# Editing a minibinder against a Pseudomonas chemotaxis transducer

The target is the methyl-accepting chemotaxis transducer/sensory box protein of Pseudomonas syringae group genomosp. 2.

Target sequence: MDLHSLMAAIDRSQAMIEFDLEGNILRANTNFLDCVGYRLDEVQGRHHRMFCTPEHASSVEYATFWEKLGKGAFDEGQYKRLGKNGREIWLQATYNPVFDEQGNPFKVVKFATDVTQQRKTNAEYEGKVAAIDRSFAEHHRVRPERPRAQRQRKLPQGAGLSSG

Starting minibinder: MVLTREELEEFIERLHRDYRILAEEEMELAGLSLRFIVYEKPDGSVEAALILERRDGSFVVNEAEIRRR

A model of the two together, with the target as the first chain:
Amino acid sequence: MDLHSLMAAIDRSQAMIEFDLEGNILRANTNFLDCVGYRLDEVQGRHHRMFCTPEHASSVEYATFWEKLGKGAFDEGQYKRLGKNGREIWLQATYNPVFDEQGNPFKVVKFATDVTQQRKTNAEYEGKVAAIDRSFAEHHRVRPERPRAQRQRKLPQGAGLSSG
Amino acid sequence: MVLTREELEEFIERLHRDYRILAEEEMELAGLSLRFIVYEKPDGSVEAALILERRDGSFVVNEAEIRRR
């Protein structure tokens, strides 16, 4: 890996997008644009709601989300978003308010990682573990006094990328 | 992920212990003060941790593989 520029390394590892306090898009890096499938000129000046379902974009929860961010709150989690042509993606992200010298927020910076494939893989593993567990329970289901409990297992949630 | 200072120190110690550190810098990006660590894992993959301190004293850590293309 060539690491001659830290900015280039950040752009190659982190999807980054900047918003004003109302959610209007100020800037986005190539990594973020690749995730959502848009060019910069298609998103700049638009609102973050362009990446949300119409139902979510019109919800009280969404309005509250931006109200809190605009007052300097931090947010993190996994978010379902829509890319170009309605493609569903999942982003593990943090929304980070930026404060001026007076302590007032003036923009929000989002760092994100596309976890769509990881979520699909985890769902497949959970399905396989659940199927195996049901097969064991069915095969070993006997009288009420079995000394060994039938194994009931859920696939652990995926490590790493999805929760702080 | 969100860590306490002690958890962050442990996280960084593990990176230095387990991986080869390729770069480690503090910088300002988009108005945020960040610490950025690039490291190579034993399988040859290269990852980066982007670390920022929140105003409440906790730390946000975002890990991701460095994209090649």

Every structure and every effect on binding described here is a computed prediction, not a measurement.

## Contacts with the target's sheet and helix

In silico, the affinity of the L32M/R55K/E65A variant falls far below that of the starting design, which remains the incumbent. Binder Met32 meets the same target strand residues as Leu32 (Val98, Val109 and Phe111), and Lys55, like Arg55, rests on target Phe99. Binder position 65 hardly reaches the target in either form, so the contacts do not explain the loss.

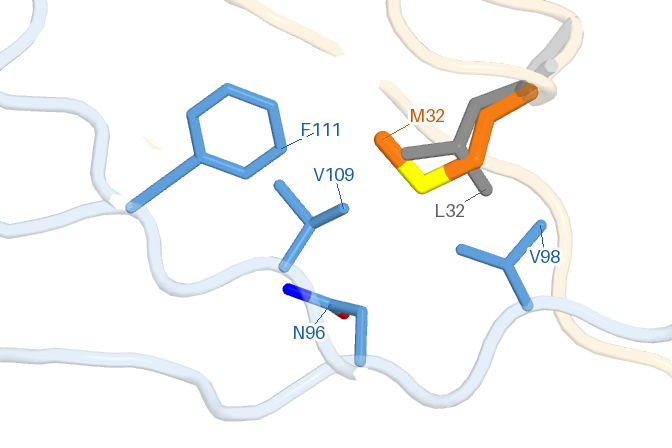
L32M beside target Val98, Val109 and Phe111, with the old side chain gray, the new one orange and target residues blue. Dashes in these pictures mark polar contacts in a single prediction; the text follows the consensus of the predictions, so the two can differ.

Grafting F36L/R69F onto the incumbent leaves its predicted grip about the same, and the edits are not kept. On binder strand 3, the smaller Leu36 retains target helix residues Leu6 and Ile10 but loses Ala9. The binder's terminal Phe69 settles against target Arg12, possibly offsetting that loss.

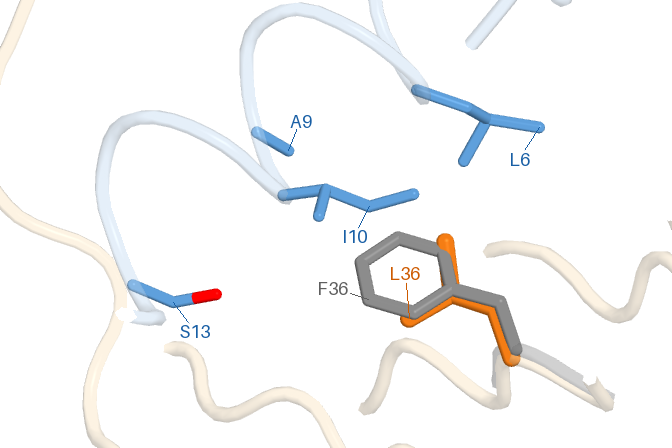
F36L beside target Leu6, Ala9 and Ile10.

Compared with the incumbent, V38I/L52D produces much looser predicted binding. Binder Ile38 gains contact with target Leu6, but Asp52 on strand 4 gives up the leucine's packing against target Phe111. A likely cost is placing a carboxylate, which prefers water, beside a hydrophobic patch.

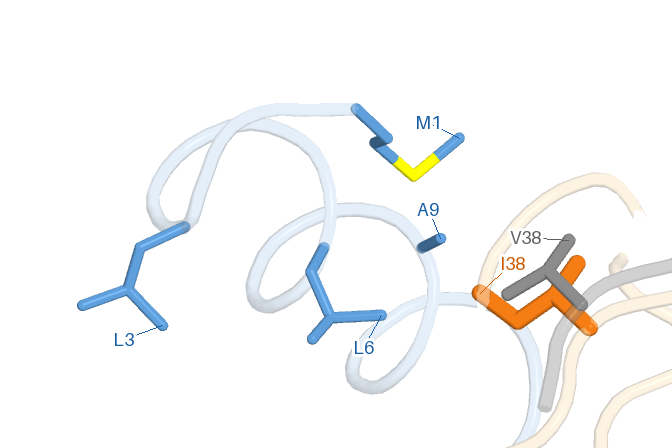
V38I near target Met1, Leu3, Leu6 and Ala9.

## The binder's tail and strand 5

The computed affinity of the R54I/R67Y variant is on par with the incumbent's, and it is set aside. Binder Ile54 still lies against target Phe74. In the tail, Tyr67 forfeits the arginine's hydrogen bonds to target Arg12 and Asn31 and its salt bridge to Asp34, suggesting that these links add little on balance.

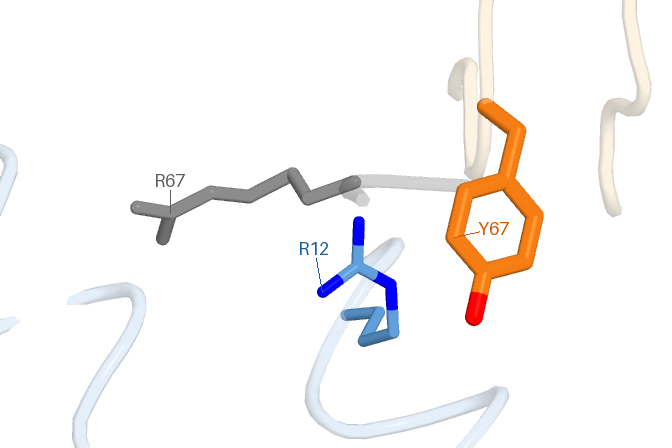
R67Y beside target Arg12, with the old binder laid onto the new pose.

Adding N62Q/R67K improves the modelled grip, and this variant becomes the incumbent. Binder Asn62 on strand 5 only grazes the target, whereas glutamine, one methylene longer, hydrogen-bonds to target Gln14 and the backbone of Phe111. Binder Lys67 keeps the backbone pairing with target Arg12 but lacks the salt bridge. The added reach at position 62 is the likelier source of the gain.

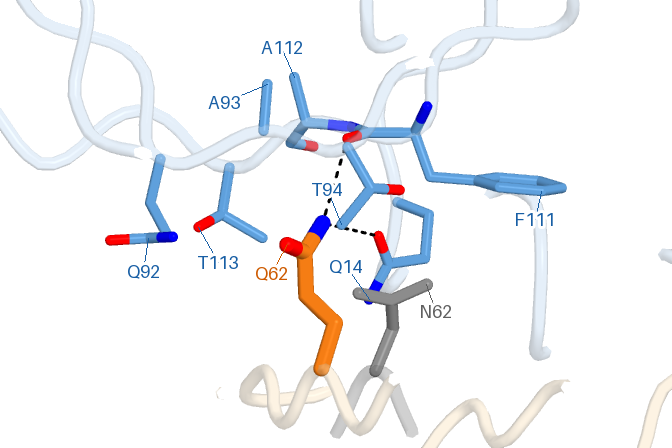
N62Q among target Gln14, Gln92, Thr94 and Phe111.

F36M/R55E/E63Y is predicted to bind much more loosely than the incumbent. Binder Met36 loses target Ala9, Glu55 stays on target Phe99 despite its reversed charge, and Tyr63 makes little contact. The binder also shifts, and its Met27 leaves target Leu6 and Ile10 for Met7, so the damage is hard to assign to one edit.

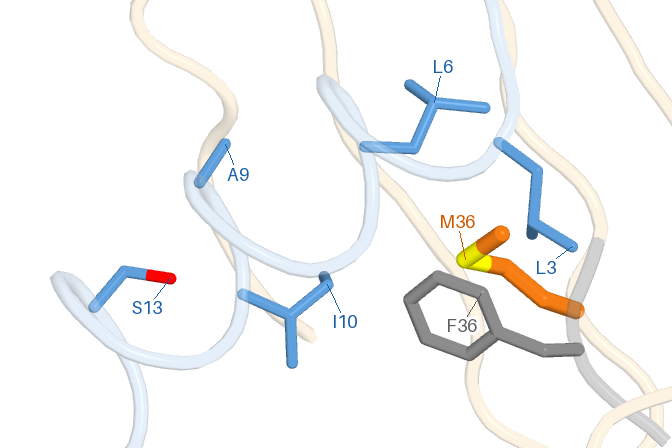
F36M near target Leu6, Ala9 and Ile10.

## Across the binder's sheet

In silico, the L29V/R54N variant improves in affinity over the incumbent and replaces it. On binder strand 2, Val29 keeps target Met7 and Phe111 while releasing Ile10 and Met16, and binder Asn54 stays on target Phe74. Binder Met27 gains target Leu3 and Met7, and Gln62 gains a hydrogen bond to the backbone of target Gln92. The smaller valine may let its neighbors seat better.

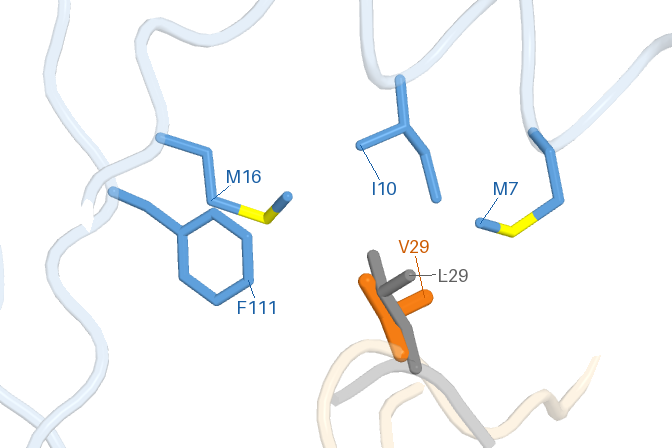
L29V beside target Met7, Ile10, Met16 and Phe111.

Grafting V60A/A64S onto the incumbent loosens its predicted grip. Both edits lie on binder strand 5. Ser64 adds hydrogen bonds to target Gln14 and the backbone of Ser13, while Ala60 loses the valine's packing against target Phe74 and Thr94. New hydrogen bonds must displace bonds to water, and they may not repay the lost packing.

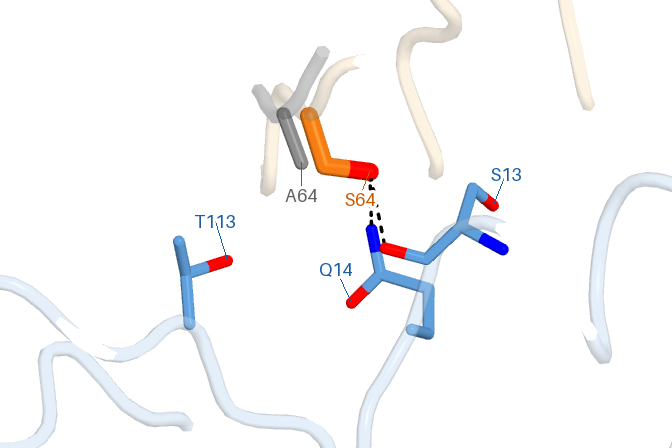
A64S beside target Ser13, Gln14 and Thr113.

D56N/A64L produces far looser computed binding than the incumbent. Binder loop position 56 only brushes target Phe74 either way. Binder Leu64 reaches target Gln14 as well as Ser13, but binder Phe36 loses target Ala9 and binder Leu50 loses target Phe111. Bulk at position 64 may wedge the surfaces apart.

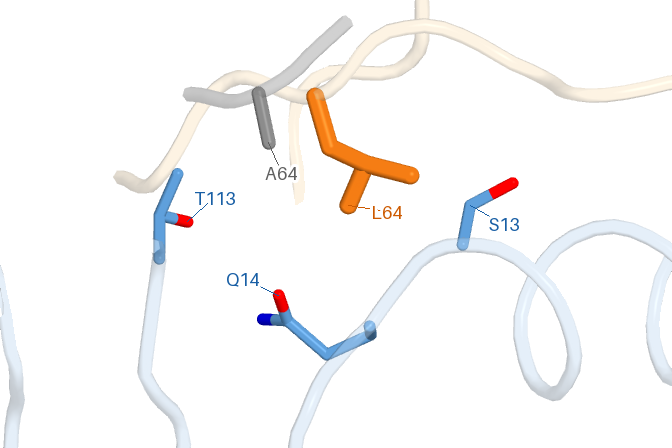
A64L beside target Ser13, Gln14 and Thr113.

The predicted affinity of the L52Q/R55Q variant declines sharply relative to the incumbent. Binder Gln52 trades packing against target Phe111 for hydrogen bonds to Thr94 and Asn96, binder Gln55 lets go of target Phe99, and the binder moves. Together with the Asp52 variant, this suggests that position 52 prefers a nonpolar side chain, although neither edit is tested alone.

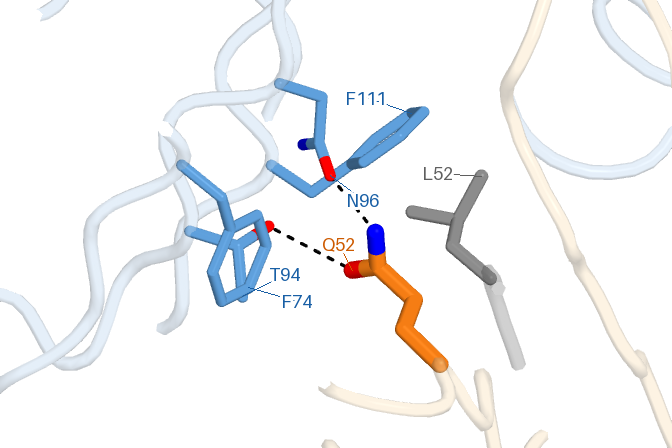
L52Q among target Phe74, Thr94, Asn96 and Phe111.

Introducing F36L/Q62N greatly weakens the incumbent's modelled grip. Binder Leu36 again loses target Ala9. Binder Asn62 still bonds to target Gln14 and Phe111 but no longer reaches Gln92, and binder Leu34 and Leu52 both come off target Phe111. Since F36L is tolerated alongside R69F, the shortening at position 62 is the stronger suspect.

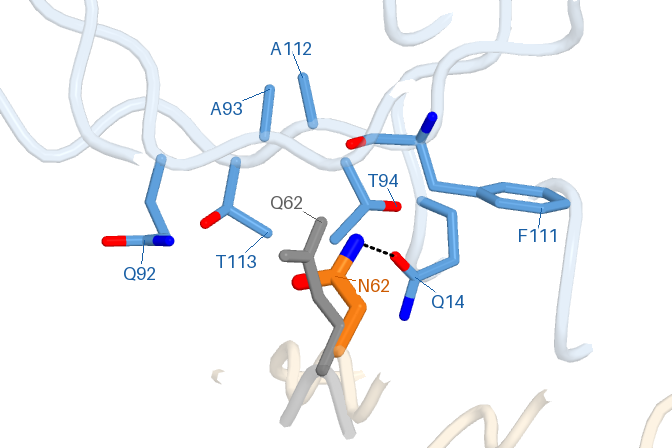
Q62N among target Gln14, Gln92 and Phe111.

## The periphery and the face toward the target's helix

Compared with the incumbent, T4V/R14I produces roughly equivalent predicted binding and is not carried forward. Binder position 4 lies in a loop and position 14 in the helix. Neither holds a lasting contact with the target before or after, which fits the lack of effect.

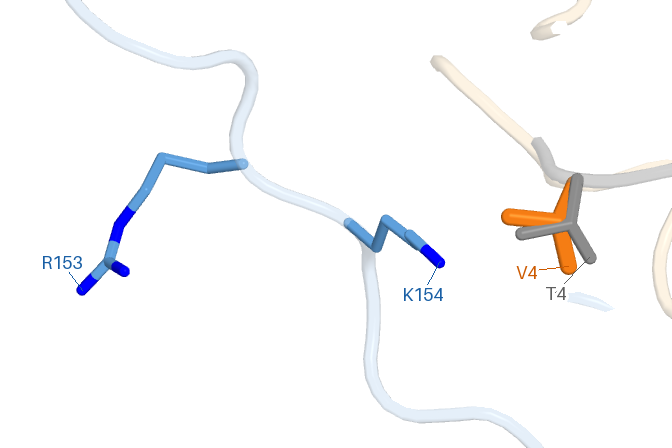
T4V with target Arg153 and Lys154.

In silico, the F36V/E63P variant's affinity declines relative to the incumbent. Binder Val36 keeps target Leu6 and Ile10 but loses Ala9, and binder Leu50 slips off target Phe111. Binder position 63 remains at the margin of the interface, but proline lacks a backbone NH and may disturb strand 5.

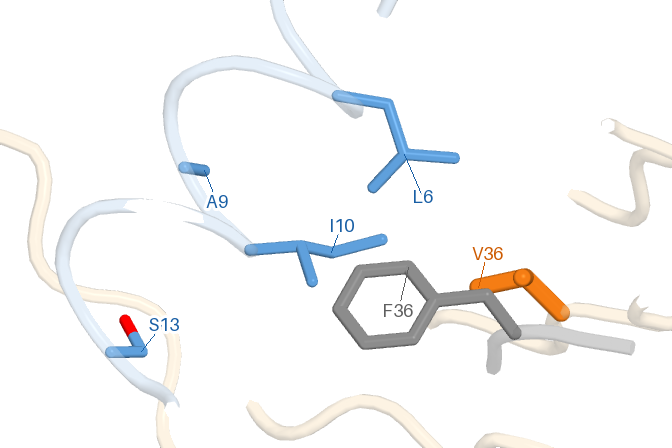
F36V beside target Leu6, Ala9 and Ile10.

Grafting E25D/R55I onto the incumbent loosens its predicted grip considerably. On binder strand 2, the shorter Asp25 scarcely reaches target Leu6, against which the glutamate packs. In the binder's loop, Ile55 loses target Phe99. Both positions may depend on length, since a long charged side chain can lay its methylenes against a nonpolar surface while its tip stays in water.

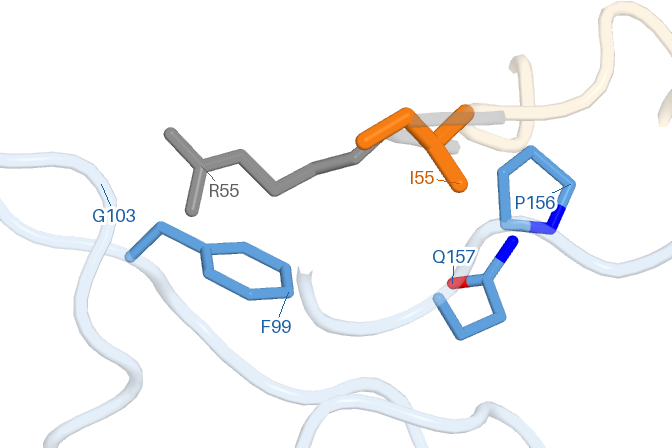
R55I near target Phe99 and Gly103.

S33P/A64G/I66V produces tighter predicted binding, and the variant becomes the incumbent. Binder position 33 stays clear of the target, Gly64 gives up the alanine's packing against target Ser13, and Val66 touches target Ala9 as well as Arg12. Binder Leu50 gains target Ile10, and binder Gln62 now packs against target Gln14 and Thr94, though its bond to the Phe111 backbone is among the contacts lost. Smaller side chains may let this edge sit closer to the target's helix.

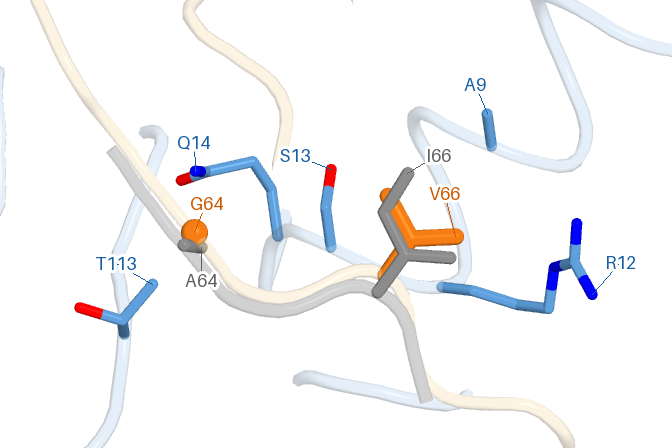
I66V and A64G beside target Ala9, Arg12, Ser13 and Gln14.

## Polar and nonpolar sites around target Phe111

The computed affinity of the M27W/Q62H variant drops far below the incumbent's. Binder Trp27 keeps target Leu6 but exchanges Met7 and Ile10 for Leu3. Binder His62 hydrogen-bonds to target Thr94 and Thr113 in place of Gln14 and Gln92. The binder repositions, suggesting that one or both rigid rings fit poorly where flexible chains had served.

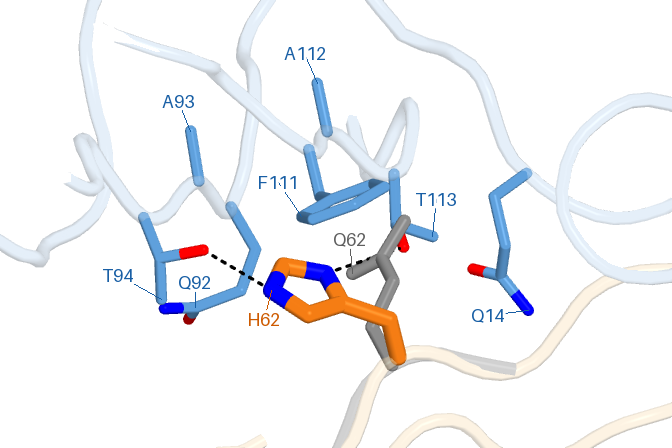
Q62H among target Gln14, Gln92, Thr94 and Thr113, with the old binder laid onto the new pose.

Adding L32Y/Q62N/E65Q greatly loosens the incumbent's modelled grip. Binder Tyr32 loses target Val98 and Phe111, two of the leucine's hydrophobic partners. Binder Asn62 remains well hydrogen-bonded but no longer packs against target Gln14, Thr94 and Phe111, while binder position 65 stays marginal. Lost packing at either site is a plausible cause.

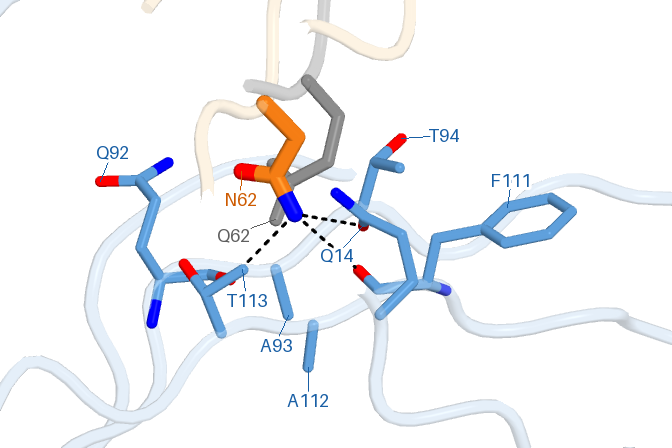
Q62N among target Gln14, Gln92, Thr94 and Phe111.

Against the incumbent, A30I/L32T produces much weaker predicted binding. In the binder's loop, Ile30 gains target Met16 and Glu18 but loses the backbone hydrogen bond to target Lys107. Binder Thr32 gives up target Val98 and Val109, probably because it is too short to cover that nonpolar patch.

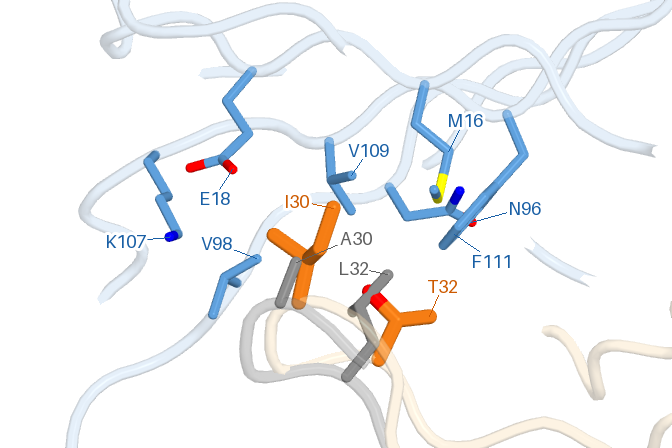
A30I and L32T near target Met16, Glu18, Val98, Lys107 and Val109.

In silico, the V38L/A48L/Q62K variant has lower affinity than the incumbent. Binder Leu38 reaches target Met1 and Leu48 reaches target Ile10 and Ser13, while Lys62 keeps the bond to target Gln14 and swaps Gln92 for Thr113. However, binder Met27, Val29 and Phe36 lose target Ile10, Phe111 and Ala9, respectively. The added bulk may displace established packing.

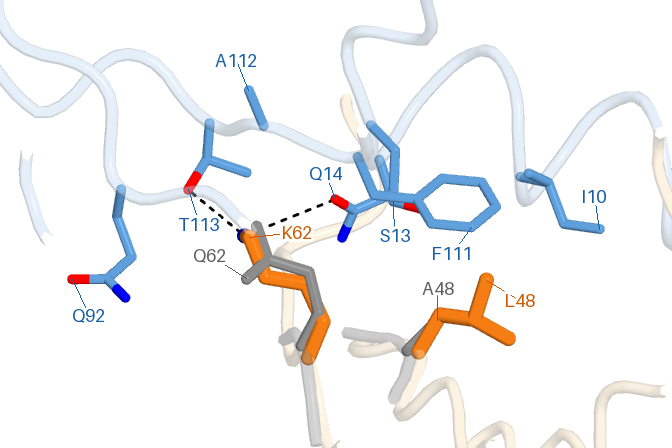
Q62K and A48L near target Ile10, Ser13, Gln14 and Thr113.

## The whole interface

The best design carries N62Q/R67K, L29V/R54N and S33P/A64G/I66V. It is predicted to bind far better than the starting design, and its interface is modelled with confidence.

Final minibinder: MVLTREELEEFIERLHRDYRILAEEEMEVAGLPLRFIVYEKPDGSVEAALILENRDGSFVVQEGEVKRR

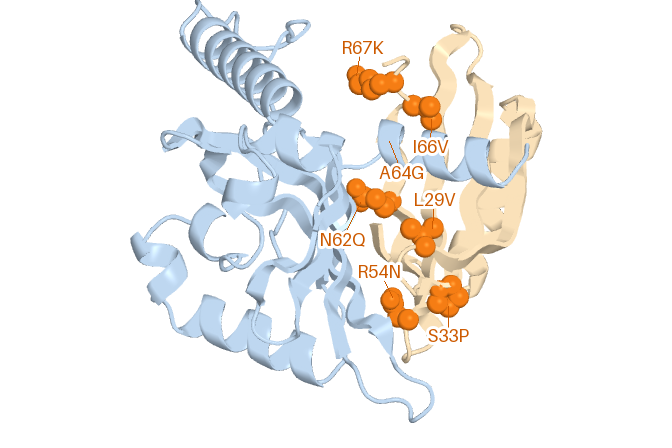
The final complex, with the target pale blue, the binder pale orange and side chains that differ from the start as orange spheres.

Because every variant combines edits, preferences at single positions are inferences. The predictions favor a binder sheet that covers two nonpolar surfaces. Binder Met27, Val29 and Phe36 cover the target's helix from Leu6 to Ile10, with leucine tolerated at position 36 in one variant. Binder Leu32, Leu34, Leu50 and Leu52 face the target's sheet around Asn96, Val98, Val109 and Phe111. At the edges, binder Val60 rests on target Phe74, and the long binder side chains Glu25 and Arg55 reach target Leu6 and Phe99.

At binder position 62, the predictions favor glutamine, which both packs and hydrogen-bonds between target Gln14 and Gln92. Nearby, they favor a very small binder residue at 64 together with valine at 66. Binder positions 4, 14, 54 and 67 appear more permissive.

The predictions disfavor replacing binder Leu32, Arg55 or Gln62, putting polar groups at 52, and adding bulk at 27 or 64. On this target, an extra contact or hydrogen bond seldom appears to help when it comes at the expense of well-seated hydrophobic packing.